Biochemist: The target is a PilZ domain-containing protein from Thiotrichaceae: MENEYPPRPPRKELLFYLNILDEKTHEPLGHLVNLSNEGMMIIITDKLSAFQKGQVKNVSLQLPDFDEFTKKFINLQVEIRWMKPDINPTLYRIGCYFVEINSDDLPIIKQVQDVLGF

The starting nanobody, numbered sequentially along its chain, is: QVQLQESGGGTVQPGGSLKLSCSAAPETSFRITAMGWFRQAPGQEREFVAGIFVNINRAYYADSVKGRFTISRDNAMNAVYLQMNSVKAEDTAVYYCAALAFDPDDSENVLEEYWGQGTQVTVSS

Predicted starting complex, target first:
Amino acid sequence: MENEYPPRPPRKELLFYLNILDEKTHEPLGHLVNLSNEGMMIIITDKLSAFQKGQVKNVSLQLPDFDEFTKKFINLQVEIRWMKPDINPTLYRIGCYFVEINSDDLPIIKQVQDVLGF
Amino acid sequence: QVQLQESGGGTVQPGGSLKLSCSAAPETSFRITAMGWFRQAPGQEREFVAGIFVNINRAYYADSVKGRFTISRDNAMNAVYLQMNSVKAEDTAVYYCAALAFDPDDSENVLEEYWGQGTQVTVSS
Repeated sequence: MENEYPPRPPRKELLFYLNILDEKTHEPLGHLVNLSNEGMMIIITDKLSAFQKGQVKNVSLQLPDFDEFTKKFINLQVEIRWMKPDINPTLYRIGCYFVEINSDDLPIIKQVQDVLGF
Repeated sequence: QVQLQESGGGTVQPGGSLKLSCSAAPETSFRITAMGWFRQAPGQEREFVAGIFVNINRAYYADSVKGRFTISRDNAMNAVYLQMNSVKAEDTAVYYCAALAFDPDDSENVLEEYWGQGTQVTVSS
């Protein structure tokens, strides 16, 4: 009998989570697990080598597909502050701060916090 | 931690109805942000069925079940229900309750997913 962590649906079809994408390529990087006005925490399943402490990355945060969100995503520049393994050894937690945030996007970040209960 | 317990699974004829229940038992400080239902048929990947974001009380559905299934929540009981109407053979699956929750008192404050053990729904033709 295999000892496995609980099975999860594929990330791009998880409607509970909001995806984090590479801003340029739109490749999925991970999904959002915490959000504040100052930064976010994400979970990644692979491509840990694409992340380095101190790195500045341009990413896109997927927005909920609700009428009150007129955009599908917002673009954010973040600095990677720390990385550590999750309890599930196939996953890593990435903590990052916003380097710069468009003033038009701050209300949207607050809306996302409200949807998720942050 | 959040413990989830499903009930209500069983056998139903095509075109019939069935109601699934899921109760959540979060530890005192945990905040549930979303609850919902996923399903998995043999040899298939687990797929989303329906969910609700608790804080804004917003339900949402997979295209394959829109108009036939309704998710609802009992705020007082930390419970969600899936009313399945006009069921089809392709609805046969193990149905899993899922929740997203975090502990606002934990310094890391990470959204985590919690899963029930599943309840079998069989649409017999």

Structural biologist: Every structure and outcome here is computed by a prediction model, not measured in an assay.

Biochemist: Binder Thr33 and Gly36, in CDR1, only graze target Leu116 and Phe16, respectively. Does Thr33→Glu/Gly36→Tyr improve binding, or is it a liability?

Structural biologist: It's a large predicted liability. No reliable binding pose emerges. Crowding is plausible, but neither swap can be blamed alone.

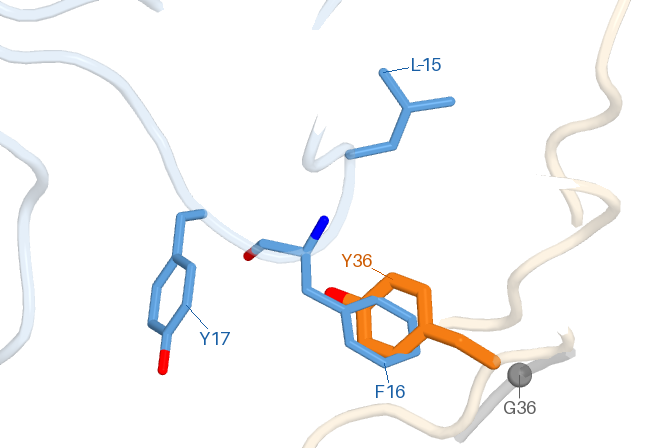
Gly36→Tyr overlaid on the earlier pose, with the old side chain gray, the new one orange, and target Leu15, Phe16 and Tyr17 blue. Only one of the repeated predictions is pictured each time, with dashes for its possible hydrogen bonds; the text counts only contacts that most of the models share.

Biochemist: In CDR2, Ile56 contacts target Asp114 and Val115, while Arg58 touches target Phe66 and salt-bridges Glu68. Weaker or stronger with Ile56→Tyr/Arg58→Trp?

Structural biologist: Neither, as modelled, so the starting design stays. Tyr56 keeps the same partners, and Trp58 lies against target Phe66, Glu68, Phe69 and Val115. Broader packing may offset the lost salt bridge.

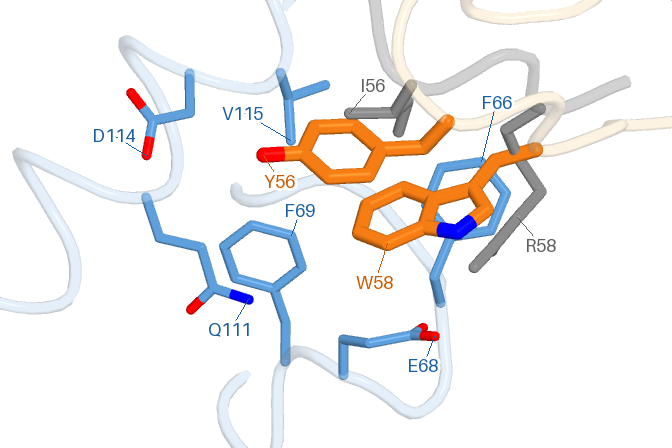
Ile56→Tyr/Arg58→Trp with target Phe66, Glu68, Phe69, Asp114 and Val115.

Biochemist: Binder Thr33 grazes target Leu116, Phe53 meets target Phe66, Val115 and Leu116, and CDR3's Leu100 meets target Phe16 and Tyr17. Tell me whether Thr33→Phe/Phe53→Leu/Leu100→Phe leaves binding better or worse.

Structural biologist: Far worse, by prediction. Without a trustworthy pose, contacts can't explain why.

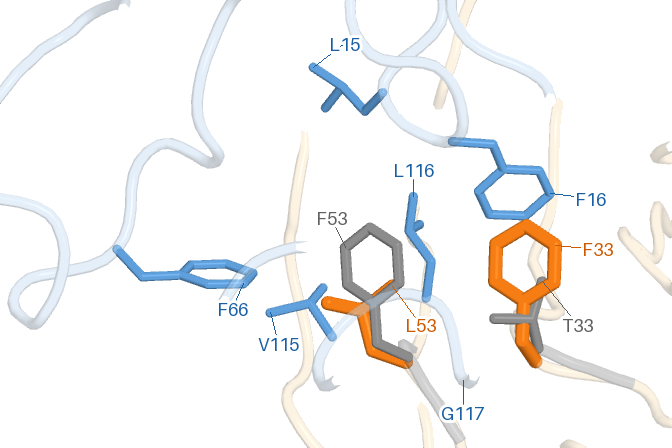
Thr33→Phe/Phe53→Leu overlaid on the earlier pose, with target Phe66, Val115 and Leu116.

Biochemist: CDR2's Gly51 brushes target Phe16, and Arg58 engages target Phe66 and Glu68. What's the outcome of Gly51→Met/Arg58→Glu?

Structural biologist: A reduction in predicted binding. Met51 finds no stable partner, and Glu58 puts negative charge beside target Glu68, probably turning attraction into repulsion.

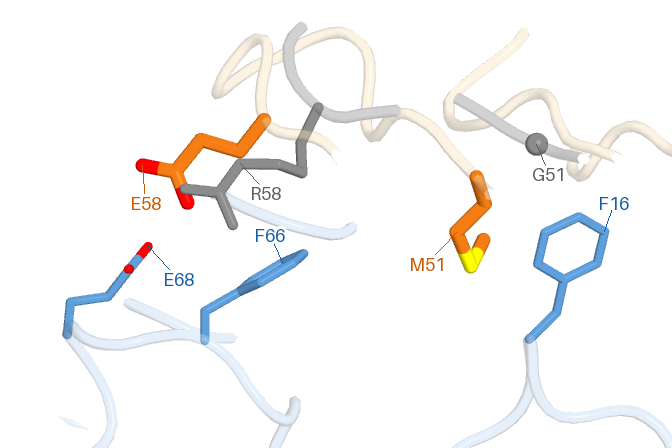
Gly51→Met/Arg58→Glu with target Phe16, Phe66 and Glu68.

Biochemist: In CDR3, Leu100 rests on target Phe16 and Tyr17, and Glu112 sits near the target's similarly charged Asp86. What does Leu100→Phe/Glu112→Trp do to affinity?

Structural biologist: It sharply reduces predicted affinity, leaving no dependable pose. Both rounds containing Phe100 end this way, which suggests a poor fit without isolating it.

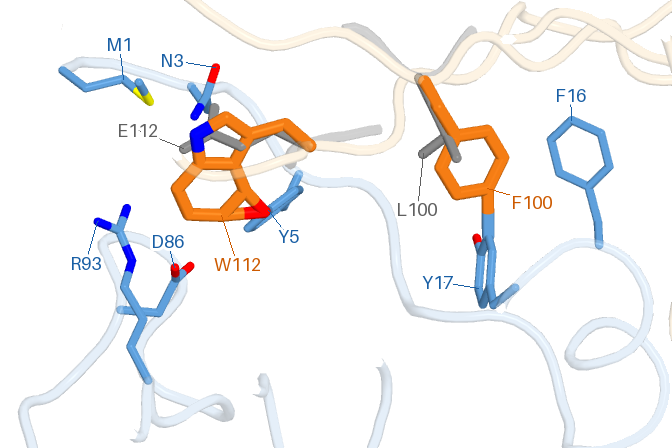
Leu100→Phe/Glu112→Trp with target Phe16, Tyr17, Asp86 and Arg93.

Biochemist: Binder Gly36 and Gly51 skim target Phe16, while CDR3's Glu108 salt-bridges target Lys84 and Arg93. Does Gly36→Ala/Gly51→Phe/Glu108→Tyr help or hurt?

Structural biologist: Neither; it's predicted neutral and isn't kept. Ala36 brushes target Leu15, and Phe51 contacts Leu15 and Phe16. Tyr108 packs against target Met41, Trp82 and Lys84, hydrogen-bonding to Lys84 and Asn34. These gains may balance losing Glu108's salt bridges.

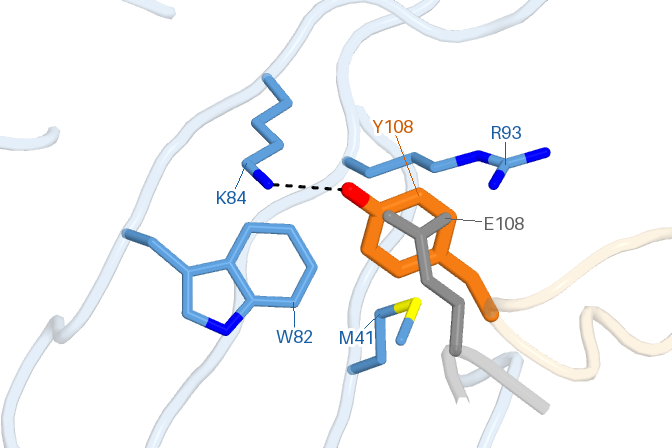
Glu108→Tyr with target Met41, Trp82, Lys84 and Arg93.

Biochemist: CDR3's Glu113 lies against target Arg8 and Tyr17. Weaker or stronger with Glu113→Asp?

Structural biologist: Stronger in the prediction, making this the best design so far. Asp113 still touches target Tyr17 and adds backbone and side-chain hydrogen bonds to it. The shorter acid seems better placed in this setting.

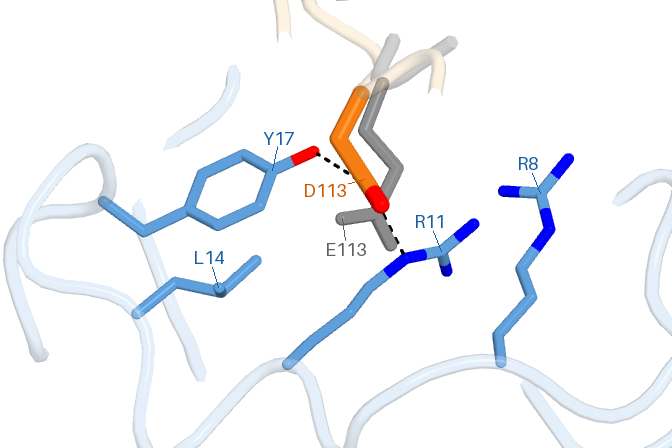
Glu113→Asp with target Arg8, Leu14 and Tyr17.

Biochemist: Given those bonds to target Tyr17, does Asp113→Phe bind better or worse than the best design so far?

Structural biologist: Worse, as computed, so aspartate stays. Phe113 contacts target Phe16 and Tyr17, but packing apparently can't replace the lost hydrogen bonds.

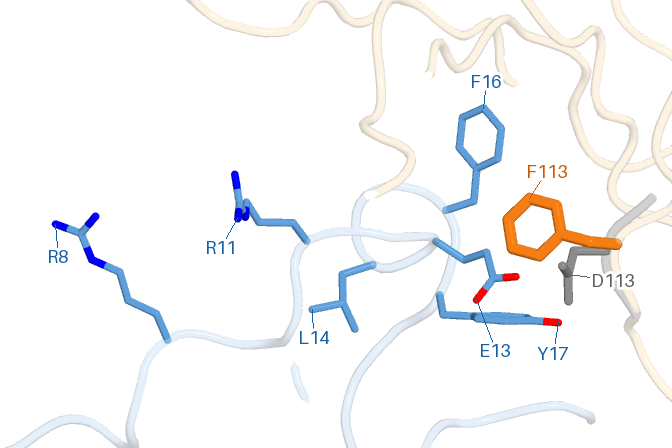
Asp113→Phe with target Phe16 and Tyr17.

Biochemist: Binder Leu100 touches target Phe16 and Tyr17, and Glu108 now pairs with target Lys84. What comes of Leu100→Tyr/Glu108→Phe?

Structural biologist: A drop in expected binding. Tyr100 retains only target Phe16, while Phe108 meets target Trp82 and Lys84 without a salt bridge. Either loss could matter.

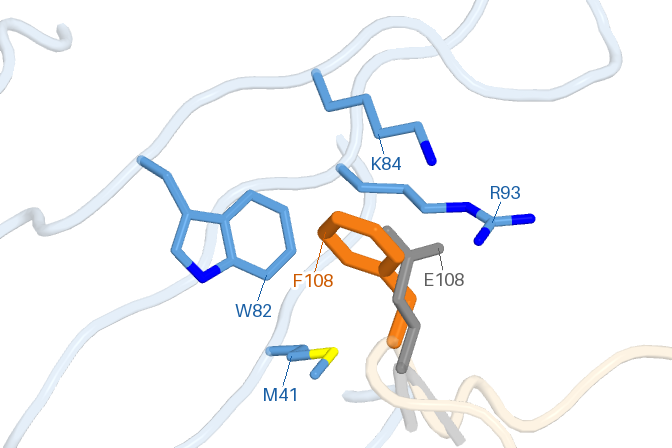
Glu108→Phe with target Met41, Trp82, Lys84 and Arg93.

Biochemist: In CDR2, Ile56 touches target Val115, and Tyr60 touches target Leu15, Phe16 and Phe66. What does Ile56→Val/Tyr60→Ile do to affinity?

Structural biologist: It raises predicted affinity, and both swaps carry forward. Val56 keeps target Val115, and Ile60 keeps only Phe66. Binder Asn55 shifts its hydrogen bond from the backbone of target Asp114 to that of Val115, and Glu108's backbone bonds to target Asn34. Smaller side chains may let the binder settle differently.

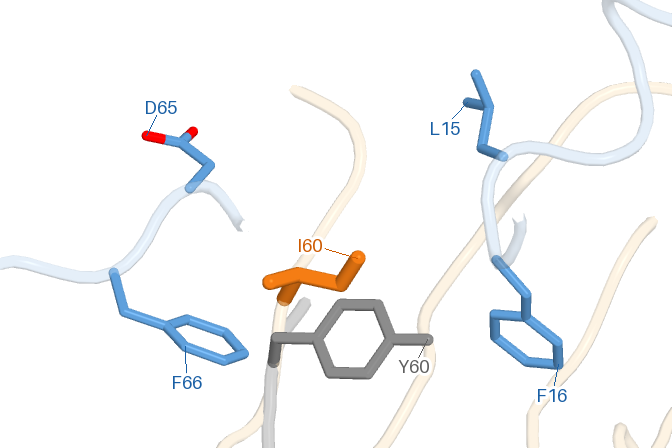
Tyr60→Ile with target Leu15, Phe16, Asp65 and Phe66.

Biochemist: Binder Thr33 now touches target Leu116 and hydrogen-bonds its backbone, Ile60 contacts target Phe66, and Asp113 bonds to target Tyr17 and salt-bridges Arg8. Is Thr33→Ser/Ile60→Tyr/Asp113→Glu an improvement or a liability?

Structural biologist: A large predicted improvement, giving the best design so far. Ser33 keeps the hydrogen bond, and Tyr60 meets target Asp65. Glu113 lies along target Leu14, Phe16 and Tyr17, hydrogen-bonding to the backbone of Leu15 and Phe16 and, through its own backbone, to Tyr17. Framework Phe38 and Arg46 gain target Leu15. Two swaps restore starting residues with different contacts, so the gain probably depends on the combination.

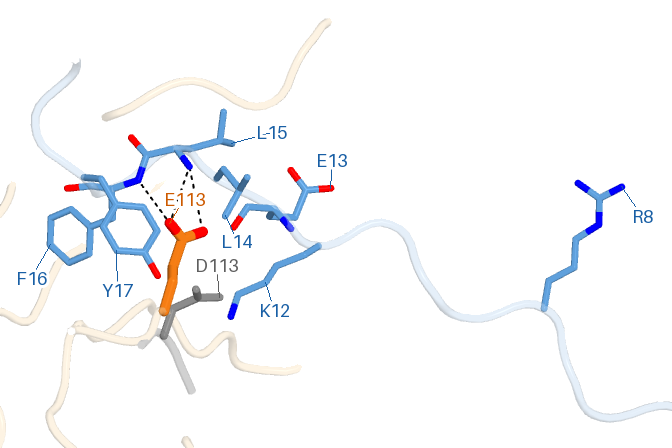
Asp113→Glu with target Arg8, Leu14, Leu15, Phe16 and Tyr17.

Biochemist: Binder Glu113 holds that target loop, while CDR3's Ala99 hardly reaches its Phe16. Weaker or stronger with Ala99→Val/Glu113→Tyr?

Structural biologist: Much weaker, as modelled. Val99 makes no lasting contact. Tyr113 touches target Phe16 and Tyr17 but loses the hydrogen bonds, a likely cost that echoes phenylalanine here.

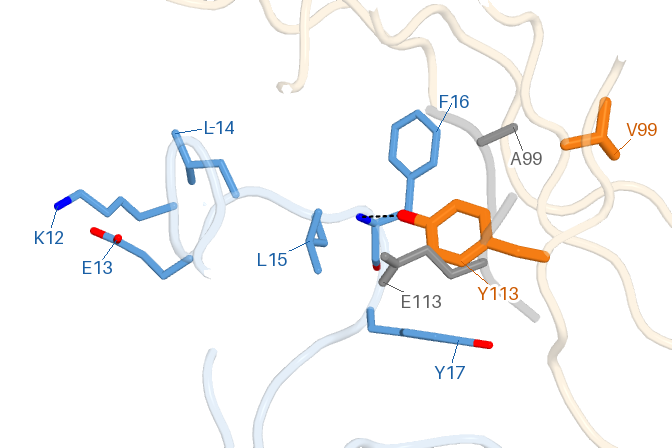
Ala99→Val/Glu113→Tyr with target Leu14, Leu15, Phe16 and Tyr17.

Biochemist: Binder Tyr60 contacts target Asp65, and Glu108 bonds to target Asn34, Lys84 and Arg93. Tell me whether Tyr60→His/Glu108→Tyr binds better or worse.

Structural biologist: Far worse, by prediction. His60 keeps target Asp65. Tyr108 hydrogen-bonds to target Asn34 and Lys84 and contacts Met41 and Trp82, but forfeits the salt bridges. Tyr108 also appears in a neutral round, so histidine or the surrounding sequence may contribute.

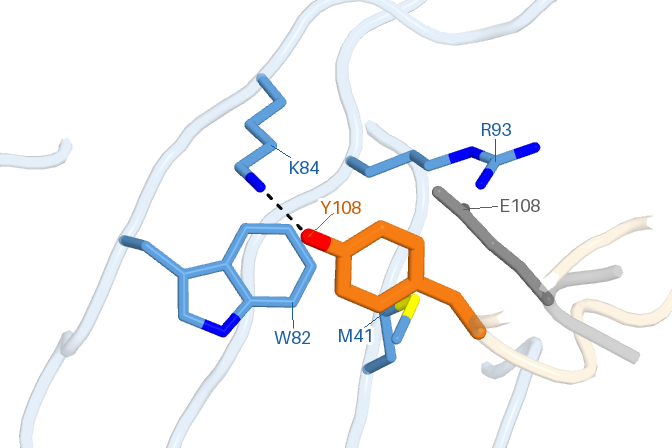
Glu108→Tyr beside target Met41, Trp82, Lys84 and Arg93.

Biochemist: CDR3's Leu111 nestles among target Tyr17, Val33 and Phe118, its backbone hydrogen-bonding to the first two. What's the outcome of Leu111→Phe?

Structural biologist: A large fall in predicted binding. Phe111 keeps target Val33 and Phe118 and reaches Leu116, but loses Tyr17 entirely. The framework's Phe38 and Arg46 also lose target Leu15, suggesting that the ring disturbs that loop's fit.

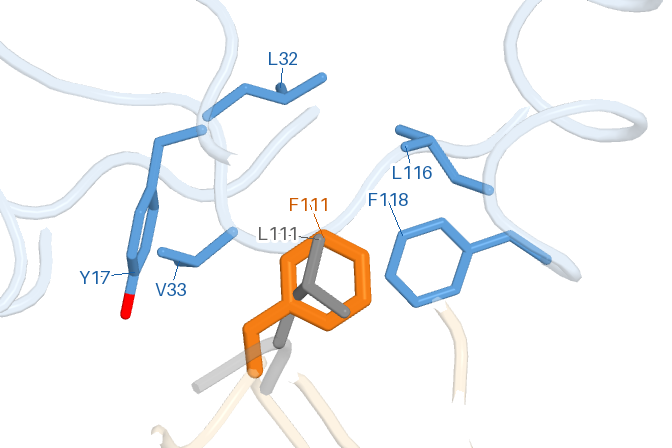
Leu111→Phe with target Tyr17, Val33, Leu116 and Phe118.

Biochemist: CDR2's Asn55 hydrogen-bonds the target backbone at Val115 and Leu116, as binder Glu113 does at Leu15 and Phe16. What does Asn55→Lys/Glu113→Asp do to affinity?

Structural biologist: It reduces computed affinity. Lys55 salt-bridges target Asp114 and Asp113 bonds to target Tyr17, but those bonds to the target backbone disappear. Aspartate, helpful earlier, may be too short for this arrangement, though lysine could be responsible.

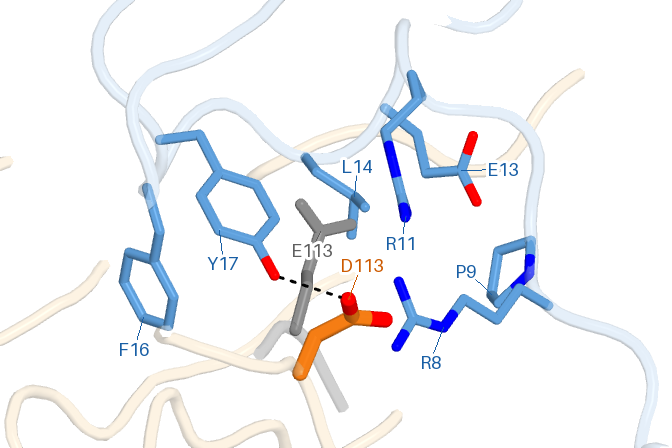
Glu113→Asp with target Leu14, Phe16 and Tyr17.

Biochemist: Binder Asn55 holds that same backbone, CDR3's Ala98 touches target Phe16, and Leu111 contacts target Tyr17, Val33 and Phe118. Does Asn55→Gln/Ala98→Pro/Leu111→Thr help, or is it a liability?

Structural biologist: It's a large predicted liability. Gln55 merely touches target Gly117, Pro98 keeps Phe16, and Thr111 holds target Val33 but loses Tyr17 and Phe118. Lost hydrogen bonds and hydrophobic packing could both contribute.

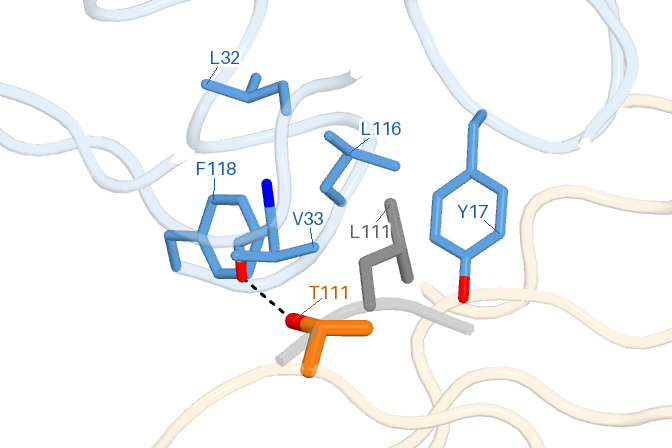
Leu111→Thr with target Tyr17, Val33 and Phe118.

Biochemist: Which design is best overall?

Structural biologist: The one from the Thr33→Ser/Ile60→Tyr/Asp113→Glu round: QVQLQESGGGTVQPGGSLKLSCSAAPETSFRISAMGWFRQAPGQEREFVAGIFVNVNRAYYADSVKGRFTISRDNAMNAVYLQMNSVKAEDTAVYYCAALAFDPDDSENVLEEYWGQGTQVTVSS

Its net change is just Thr33→Ser/Ile56→Val, yet it is predicted to bind far better than the start, with a confidently modelled interface.

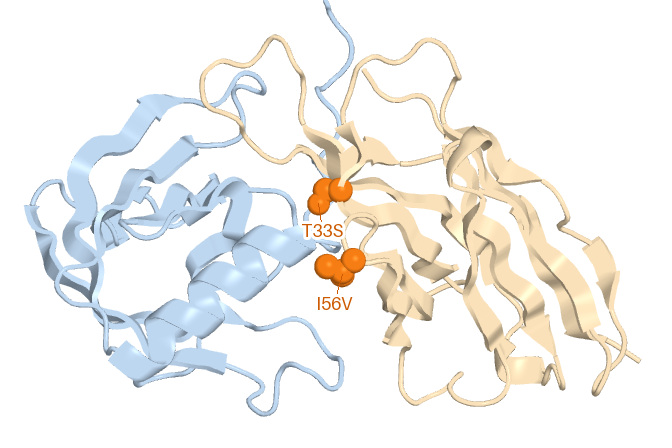
The whole final complex, target pale blue and binder pale orange, with Thr33→Ser/Ile56→Val as orange spheres.

Biochemist: What does this target want from a binder?

Structural biologist: In CDR3, the predictions favor an acid at 113 that hydrogen-bonds the target's Leu15 to Tyr17 loop, with glutamate suiting the final setting. They favor leucine at 100 against target Phe16 and Tyr17, leucine at 111 against target Tyr17, Val33 and Phe118, and Glu108 facing target Lys84 and Arg93.

Around target Val115 and Leu116, they favor the binder's compact Ser33 and Val56 together, with Asn55 bonding to the backbone and Phe53 supplying hydrophobic packing. Binder Arg58 complements target Glu68, although tryptophan appears tolerable.

They disfavor aromatics at binder 111 and 113 and, less certainly because those swaps never come alone, aromatics at 100 and an acid at 58.